# Predicted effects of nanobody mutations at the surface of a MarR family transcriptional regulator

The target was a MarR family transcriptional regulator, and the binder was a nanobody (VHH). Residues in both are numbered sequentially along the chain shown.

Target sequence: MKARPEFRDRAEVDVTVLDALVGRPDDGMTVLELRAHVDADIDDIEDALSNLKADGLIDVNDEGGTLRIYPADRVVPDPTEQPETERSVIDSIRDRLGL

Starting binder sequence: QVQLVESGGGLVQAGGSLRLSCAASGRTSSLAAMGWFRQAPGKEREIVGAIRLSNGATYYADSVRGRVTISRDYAQNTVYLQMNSLKPEDTAVYYCAAAWFPFGRGGYDENAYDYWGQGTQVTVSS

All structures and outcomes here are computed, not measured: each mutation was judged by an interface score from a structure prediction model, and no assay was run.

**Trial 1.** F103N, R105L and D114V, all in the binder's CDR3 loop, were introduced together into the starting design. Predicted binding was weaker, so the starting design remained the current lead. There, R105 formed a salt bridge with target D14, packed on N51 and made a backbone hydrogen bond to N51, while D114 formed a salt bridge with K53. F103 made only slight contact with D47 and S50. The variant's interface could not be placed with confidence. Leucine and valine carry no charge, so loss of the two salt bridges probably contributed, but the three effects cannot be separated.

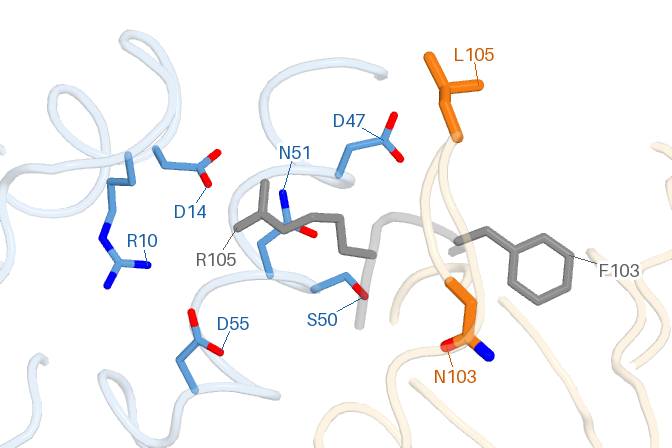
Close-up of F103N and R105L, with the variant laid onto the earlier design's pose; the old side chains are gray, the new ones orange, and target residues R10, D14, D47, S50, N51 and D55 blue. Only one of the repeated predictions is pictured each time, with dashes for its possible hydrogen bonds; the description keeps to bonds found in a majority of the models.

**Trial 2.** G104L and D109R, also in CDR3, were combined. Predicted affinity increased, and the double mutant became the current lead. G104 had only grazed D47, S50 and N51; L104 packed on D43 and D47 and made a backbone hydrogen bond to D47. D109 had packed on A54, and R109 kept that contact while adding a salt bridge with D55. Replacing an acid with a base near an acidic target residue probably helped, though the pair was not separated. Nearby, binder R52 gained a salt bridge with D43, and the backbone hydrogen bond of R105 moved from N51 to D47.

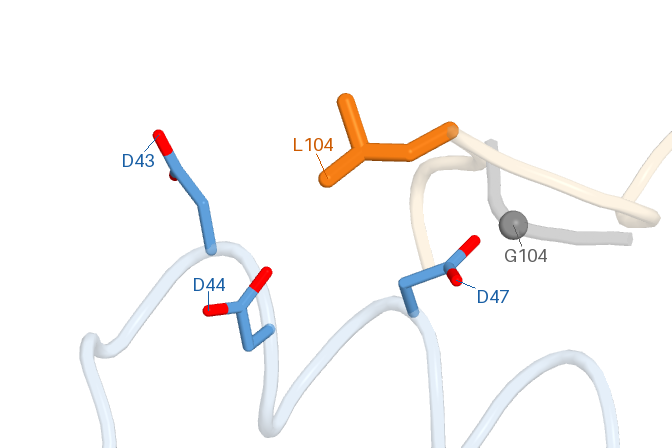
Close-up of G104L, with the old binder laid onto the new pose, showing target residues D43, D44 and D47.

**Trial 3.** N111G was tested alone in CDR3. It was predicted to be harmless, with no real change in score, and the current lead stayed in place. N111 had packed on target A54, whereas G111 made only light contact with A54 and K53. R105 also lost its packing on D47. The asparagine side chain therefore seems to contribute little here.

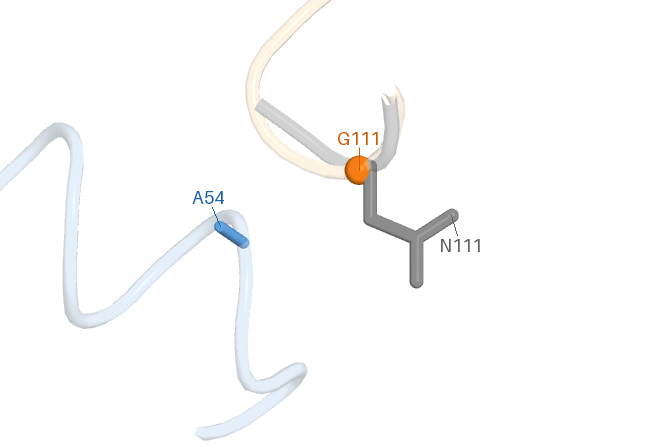
Close-up of N111G beside target residue A54.

**Trial 4.** R109I changed a single CDR3 residue of the current lead. Predicted binding was far weaker, and the mutation was not kept. R109 had packed on A54 and formed a salt bridge with D55; with I109, no dependable interface was predicted. Isoleucine can offer a nonpolar surface but cannot pair with an acid, which suggests that the positive charge matters at this position.

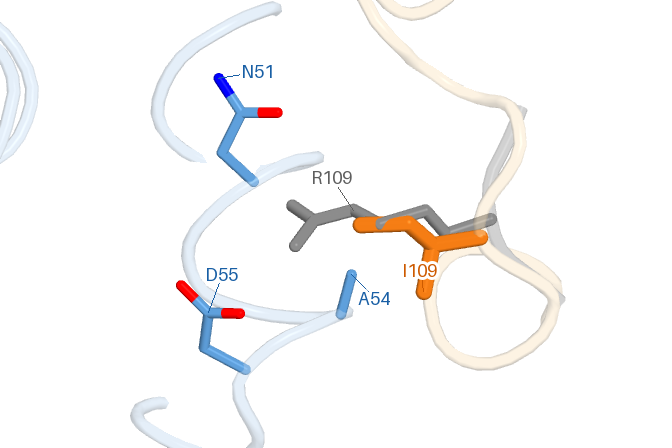
Close-up of R109I, with the variant laid onto the earlier design's pose, showing target residues N51, A54 and D55.

**Trial 5.** G106S placed a small polar side chain in CDR3. The score was essentially unchanged, so the current lead stood. G106 had come only marginally close to D47 and N51, and S106 held no lasting contact with the target. R105 regained packing on N51. With so little contact at position 106 before or after, a neutral result is unsurprising.

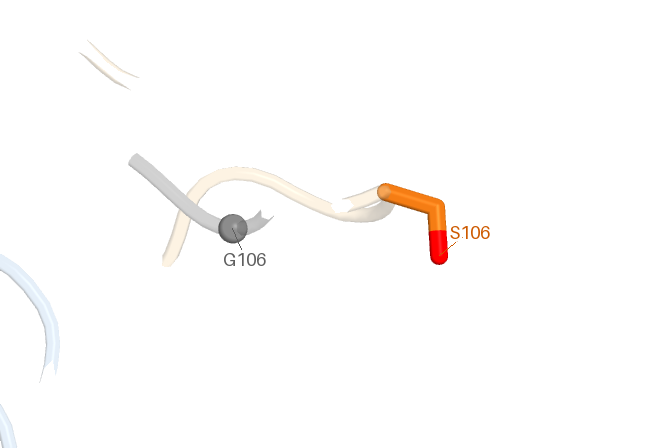
Close-up of G106S, with the old binder laid onto the new pose and no target residue close enough to be drawn.

**Trial 6.** F101L, R109Q and N111P were made together in CDR3. The combination was far inferior by the score, and the current lead was retained. F101 had packed on a nonpolar patch formed by L49, V60, L67 and I69, and also on S50. R109 had supplied the salt bridge with D55 and packing on A54, and N111 had packed on A54. None of these contacts could be assigned confidently in the variant. Loss of the aromatic ring and of the arginine's charge are both plausible causes, but this trial does not apportion the damage.

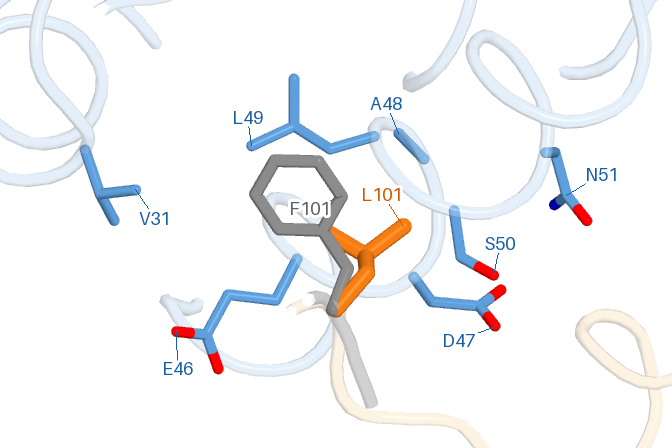
Close-up of F101L, with the variant laid onto the earlier design's pose, showing target residues V31, E46, D47, A48, L49, S50 and N51.

**Trial 7.** P102G replaced a CDR3 proline with glycine. Predicted binding was stronger, and the mutant became the current lead. P102 had packed on E46; G102 instead made backbone hydrogen bonds to E46 and to the backbone of D47. Proline lacks a backbone N–H and is rigid, so glycine may have let the loop meet this polar edge more favorably. D114 also gained packing on K53.

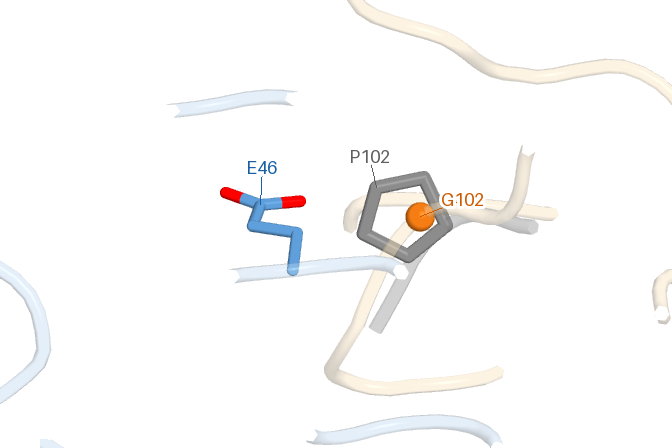
Close-up of P102G beside target residue E46.

**Trial 8.** S30I in CDR1 was paired with F103N in CDR3. Together they were predicted to be harmful, and the current lead was unchanged. Both positions gained contacts: I30, where serine had no steady target contact, packed on G65 and L67, while N103 packed on D47 and S50 and hydrogen-bonded to N51. L104, however, lost its packing on D43 and D44 and its backbone hydrogen bond to D47. That loss may have outweighed the gains, though neither mutation can be blamed individually.

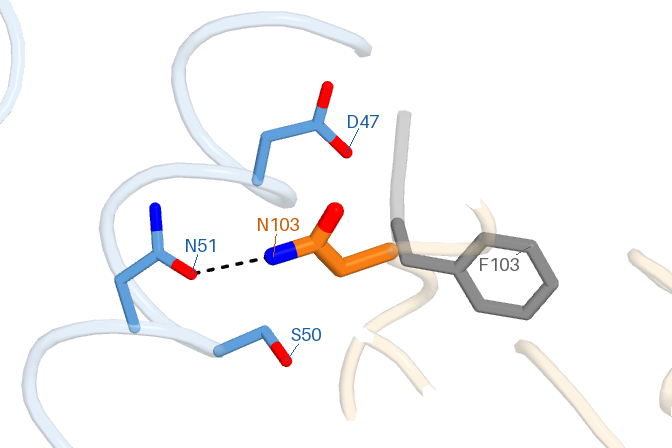
Close-up of F103N with target residues D47, S50 and N51.

**Trial 9.** R52M in CDR2 was combined with G102S in CDR3. The pair left the score about level, and neither mutation was carried forward. R52 had packed on D43, and M52 had no steady target contact. S102 kept the backbone hydrogen bond to E46 and added another hydrogen bond to that residue, but lost the one to the backbone of D47. Losses and gains may have offset each other, so the result does not show that either change is neutral alone.

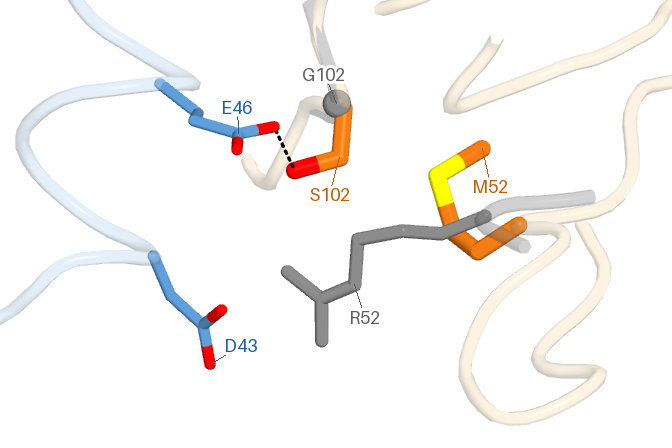
Close-up of R52M and G102S with target residues D43 and E46.

**Trial 10.** F101N in CDR3 was joined by Y115V near the end of the same loop. Predicted affinity decreased sharply, and the current lead remained. F101 had packed on L49, S50, V60, L67 and I69, while Y115 had only slight contact with D62. The variant yielded no trustworthy set of contacts. A polar asparagine is a poor match for a largely nonpolar patch, which offers a likely reason, although Y115V may also have contributed.

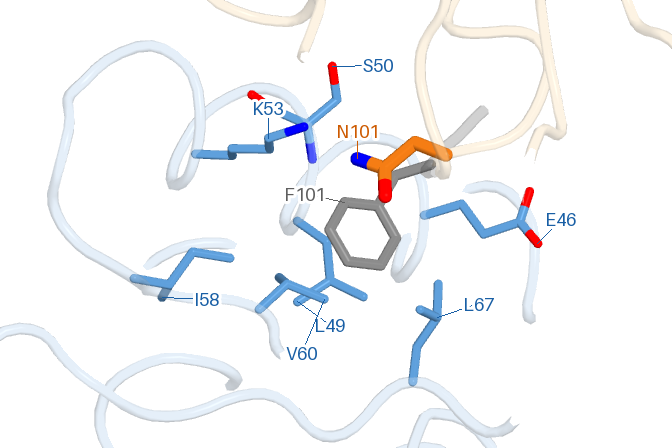
Close-up of F101N with target residues E46, L49, S50, K53, I58, V60 and L67.

**Trial 11.** W100E and A112V were introduced together in CDR3. The result was far weaker predicted binding, leaving the current lead in place. W100 had packed on K53, V60 and L67, and A112 had lightly touched S50, K53 and A54. No reliable interface was predicted for the variant. A charged glutamate is poorly suited to V60 and L67, but the effect of the bulkier valine was not isolated.

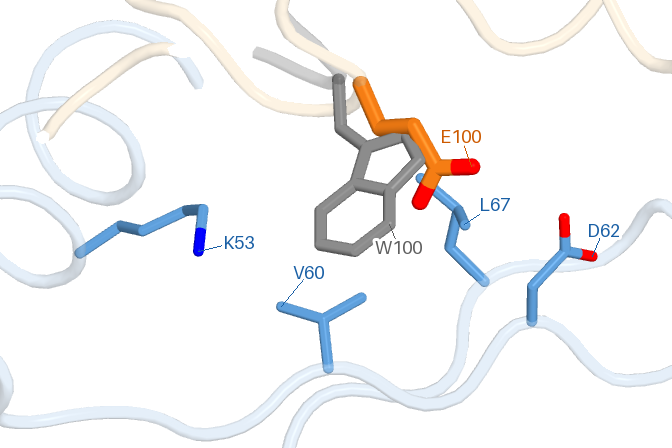
Close-up of W100E, with the variant laid onto the earlier design's pose, showing target residues K53, V60, D62 and L67.

**Trial 12.** N55D in CDR2 was combined with W100F and G107N in CDR3. The triple mutant was superior by the score and became the current lead. F100 kept the packing on V60 and L67 but lost that on K53. N107 hydrogen-bonded to S50, where glycine had no steady contact; position 55 touched nothing on the target before or after. R109 gained a hydrogen bond to N51, and A112 packed on A54. Some contacts disappeared, including the backbone hydrogen bonds of G102 and R105 to D47. The new polar contacts may explain the gain, but credit cannot be divided among the three mutations from this trial.

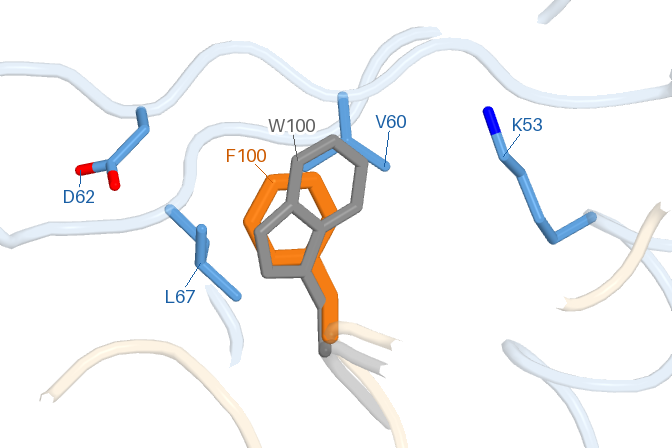
Close-up of W100F with target residues K53, V60, D62 and L67.

**Trial 13.** F101M was tested alone in CDR3. It was predicted to hurt binding severely, and the current lead was kept. F101 had packed on L49, S50, V60 and I69, but M101 gave no interface that could be read with confidence. Methionine is also nonpolar, so hydrophobicity alone does not seem sufficient; the aromatic ring appears to matter.

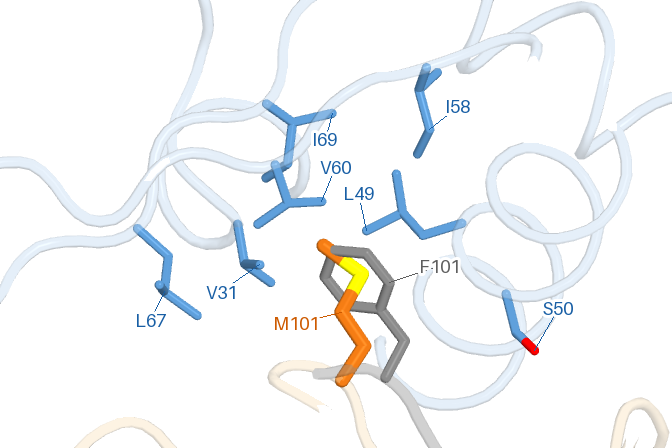
Close-up of F101M with target residues V31, L49, S50, I58, V60, L67 and I69.

**Trial 14.** F100W restored tryptophan at one CDR3 position of the current lead. Predicted binding was weaker, and phenylalanine was retained. W100 regained packing on K53 while keeping V60 and L67, but A112 lost its packing on A54. The larger ring may fit less well in this context, despite its additional contact.

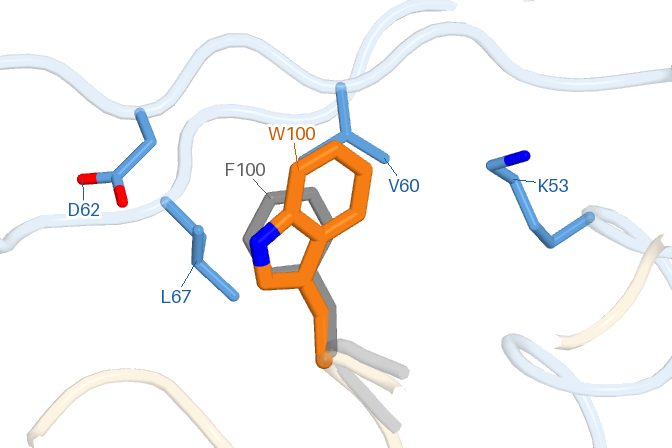
Close-up of F100W with target residues K53, V60, D62 and L67.

**Trial 15.** R27E reversed a charge in CDR1. It was expected to hurt, scoring below the current lead, which stayed unchanged. R27 had formed a salt bridge with D62 and packed on G65; E27 instead placed a negative charge near that same acid. S30 gained a hydrogen bond to the backbone of G65, while L104 lost its packing on D47. Repulsion between like charges is the simplest explanation.

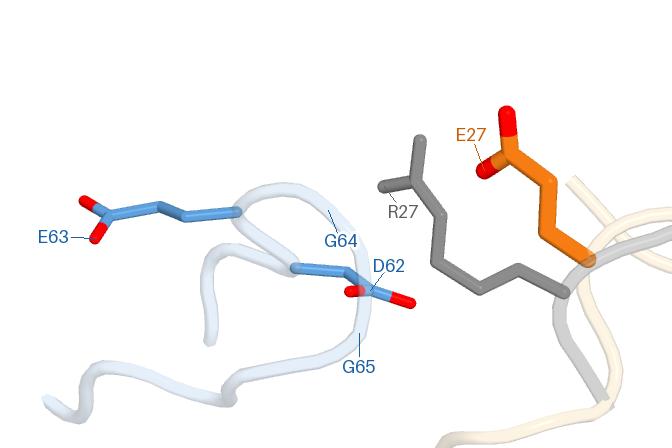
Close-up of R27E with target residues D62, E63, G64 and G65.

**Trial 16.** F101E put an acid at a CDR3 position that had held an aromatic residue. Predicted affinity fell by a large margin, and the mutation was dropped. The packing of F101 on L49, S50, V60 and I69 was replaced by no confidently modeled contacts. A negative charge is ill suited to this mostly nonpolar patch, which probably accounts for the loss.

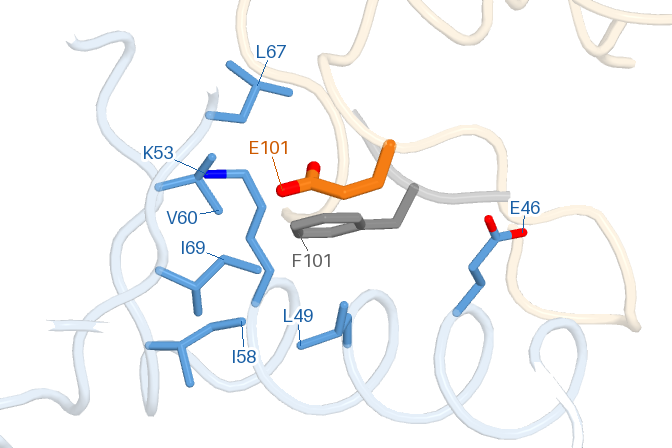
Close-up of F101E with target residues E46, L49, K53, I58, V60, L67 and I69.

**Trial 17.** A112G and D114Q were combined in CDR3. The pair was predicted to be strongly harmful, and the current lead was not replaced. A112 had packed on A54, but G112 only brushed it. D114 had formed a salt bridge with K53; Q114 still packed on that lysine but, being neutral, could not keep the ionic contact. Hydrogen bonds from N107 to S50 and from R109 to N51 also vanished. Loss of the charge pair is a likely factor, though the two mutations were not separated.

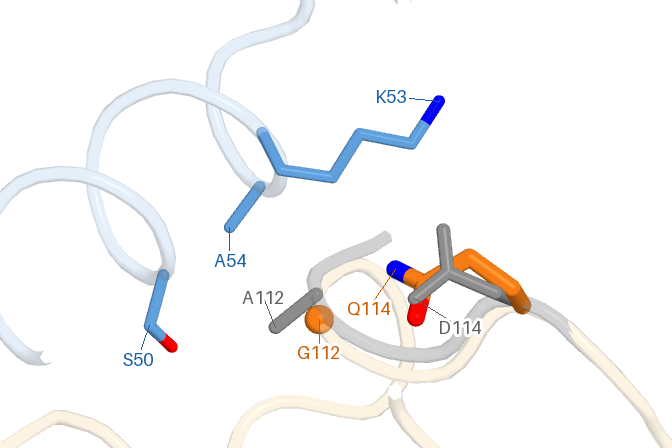
Close-up of A112G and D114Q with target residues S50, K53 and A54.

The best design overall was the triple mutant from trial 12, which also carried G104L, D109R and P102G. It scored far better than the starting design, although its predicted interface was only moderately confident.

Final binder sequence: QVQLVESGGGLVQAGGSLRLSCAASGRTSSLAAMGWFRQAPGKEREIVGAIRLSDGATYYADSVRGRVTISRDYAQNTVYLQMNSLKPEDTAVYYCAAAFFGFLRGNYRENAYDYWGQGTQVTVSS

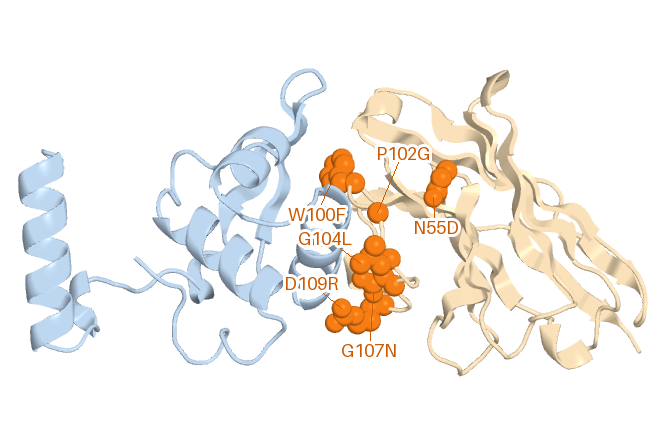
The whole final complex, with the target pale blue, the binder pale orange, and the side chains that differ from the start shown as orange spheres.

**What this target wants from a binder.** The predictions favor a CDR3-centered interface that joins aromatic packing to well-placed charges. Position 101 most clearly needs phenylalanine against L49, V60 and I69: methionine and glutamate each failed alone, and leucine and asparagine failed in combinations. Position 100 also favors an aromatic residue against V60 and L67, with phenylalanine preferred over tryptophan in the final context.

Around this patch, the target's acids favor basic partners. Arginine at 109 suits D55, and arginine at 27 suits D62; isoleucine at the first and glutamate at the second were both unfavorable alone. An acid at 114 appears to suit K53, though its replacements were tested only alongside other mutations. Glycine at 102 was better than proline, while leucine at 104 and asparagine at 107 arrived in successful combinations and remain less certain individually. Positions 106 and 111 tolerated the single changes tried, serine and glycine respectively. The main things to avoid are losing the aromatic ring at 101, placing acids beside the target's acids, and giving up the charged contacts at 109 and, more tentatively, 114.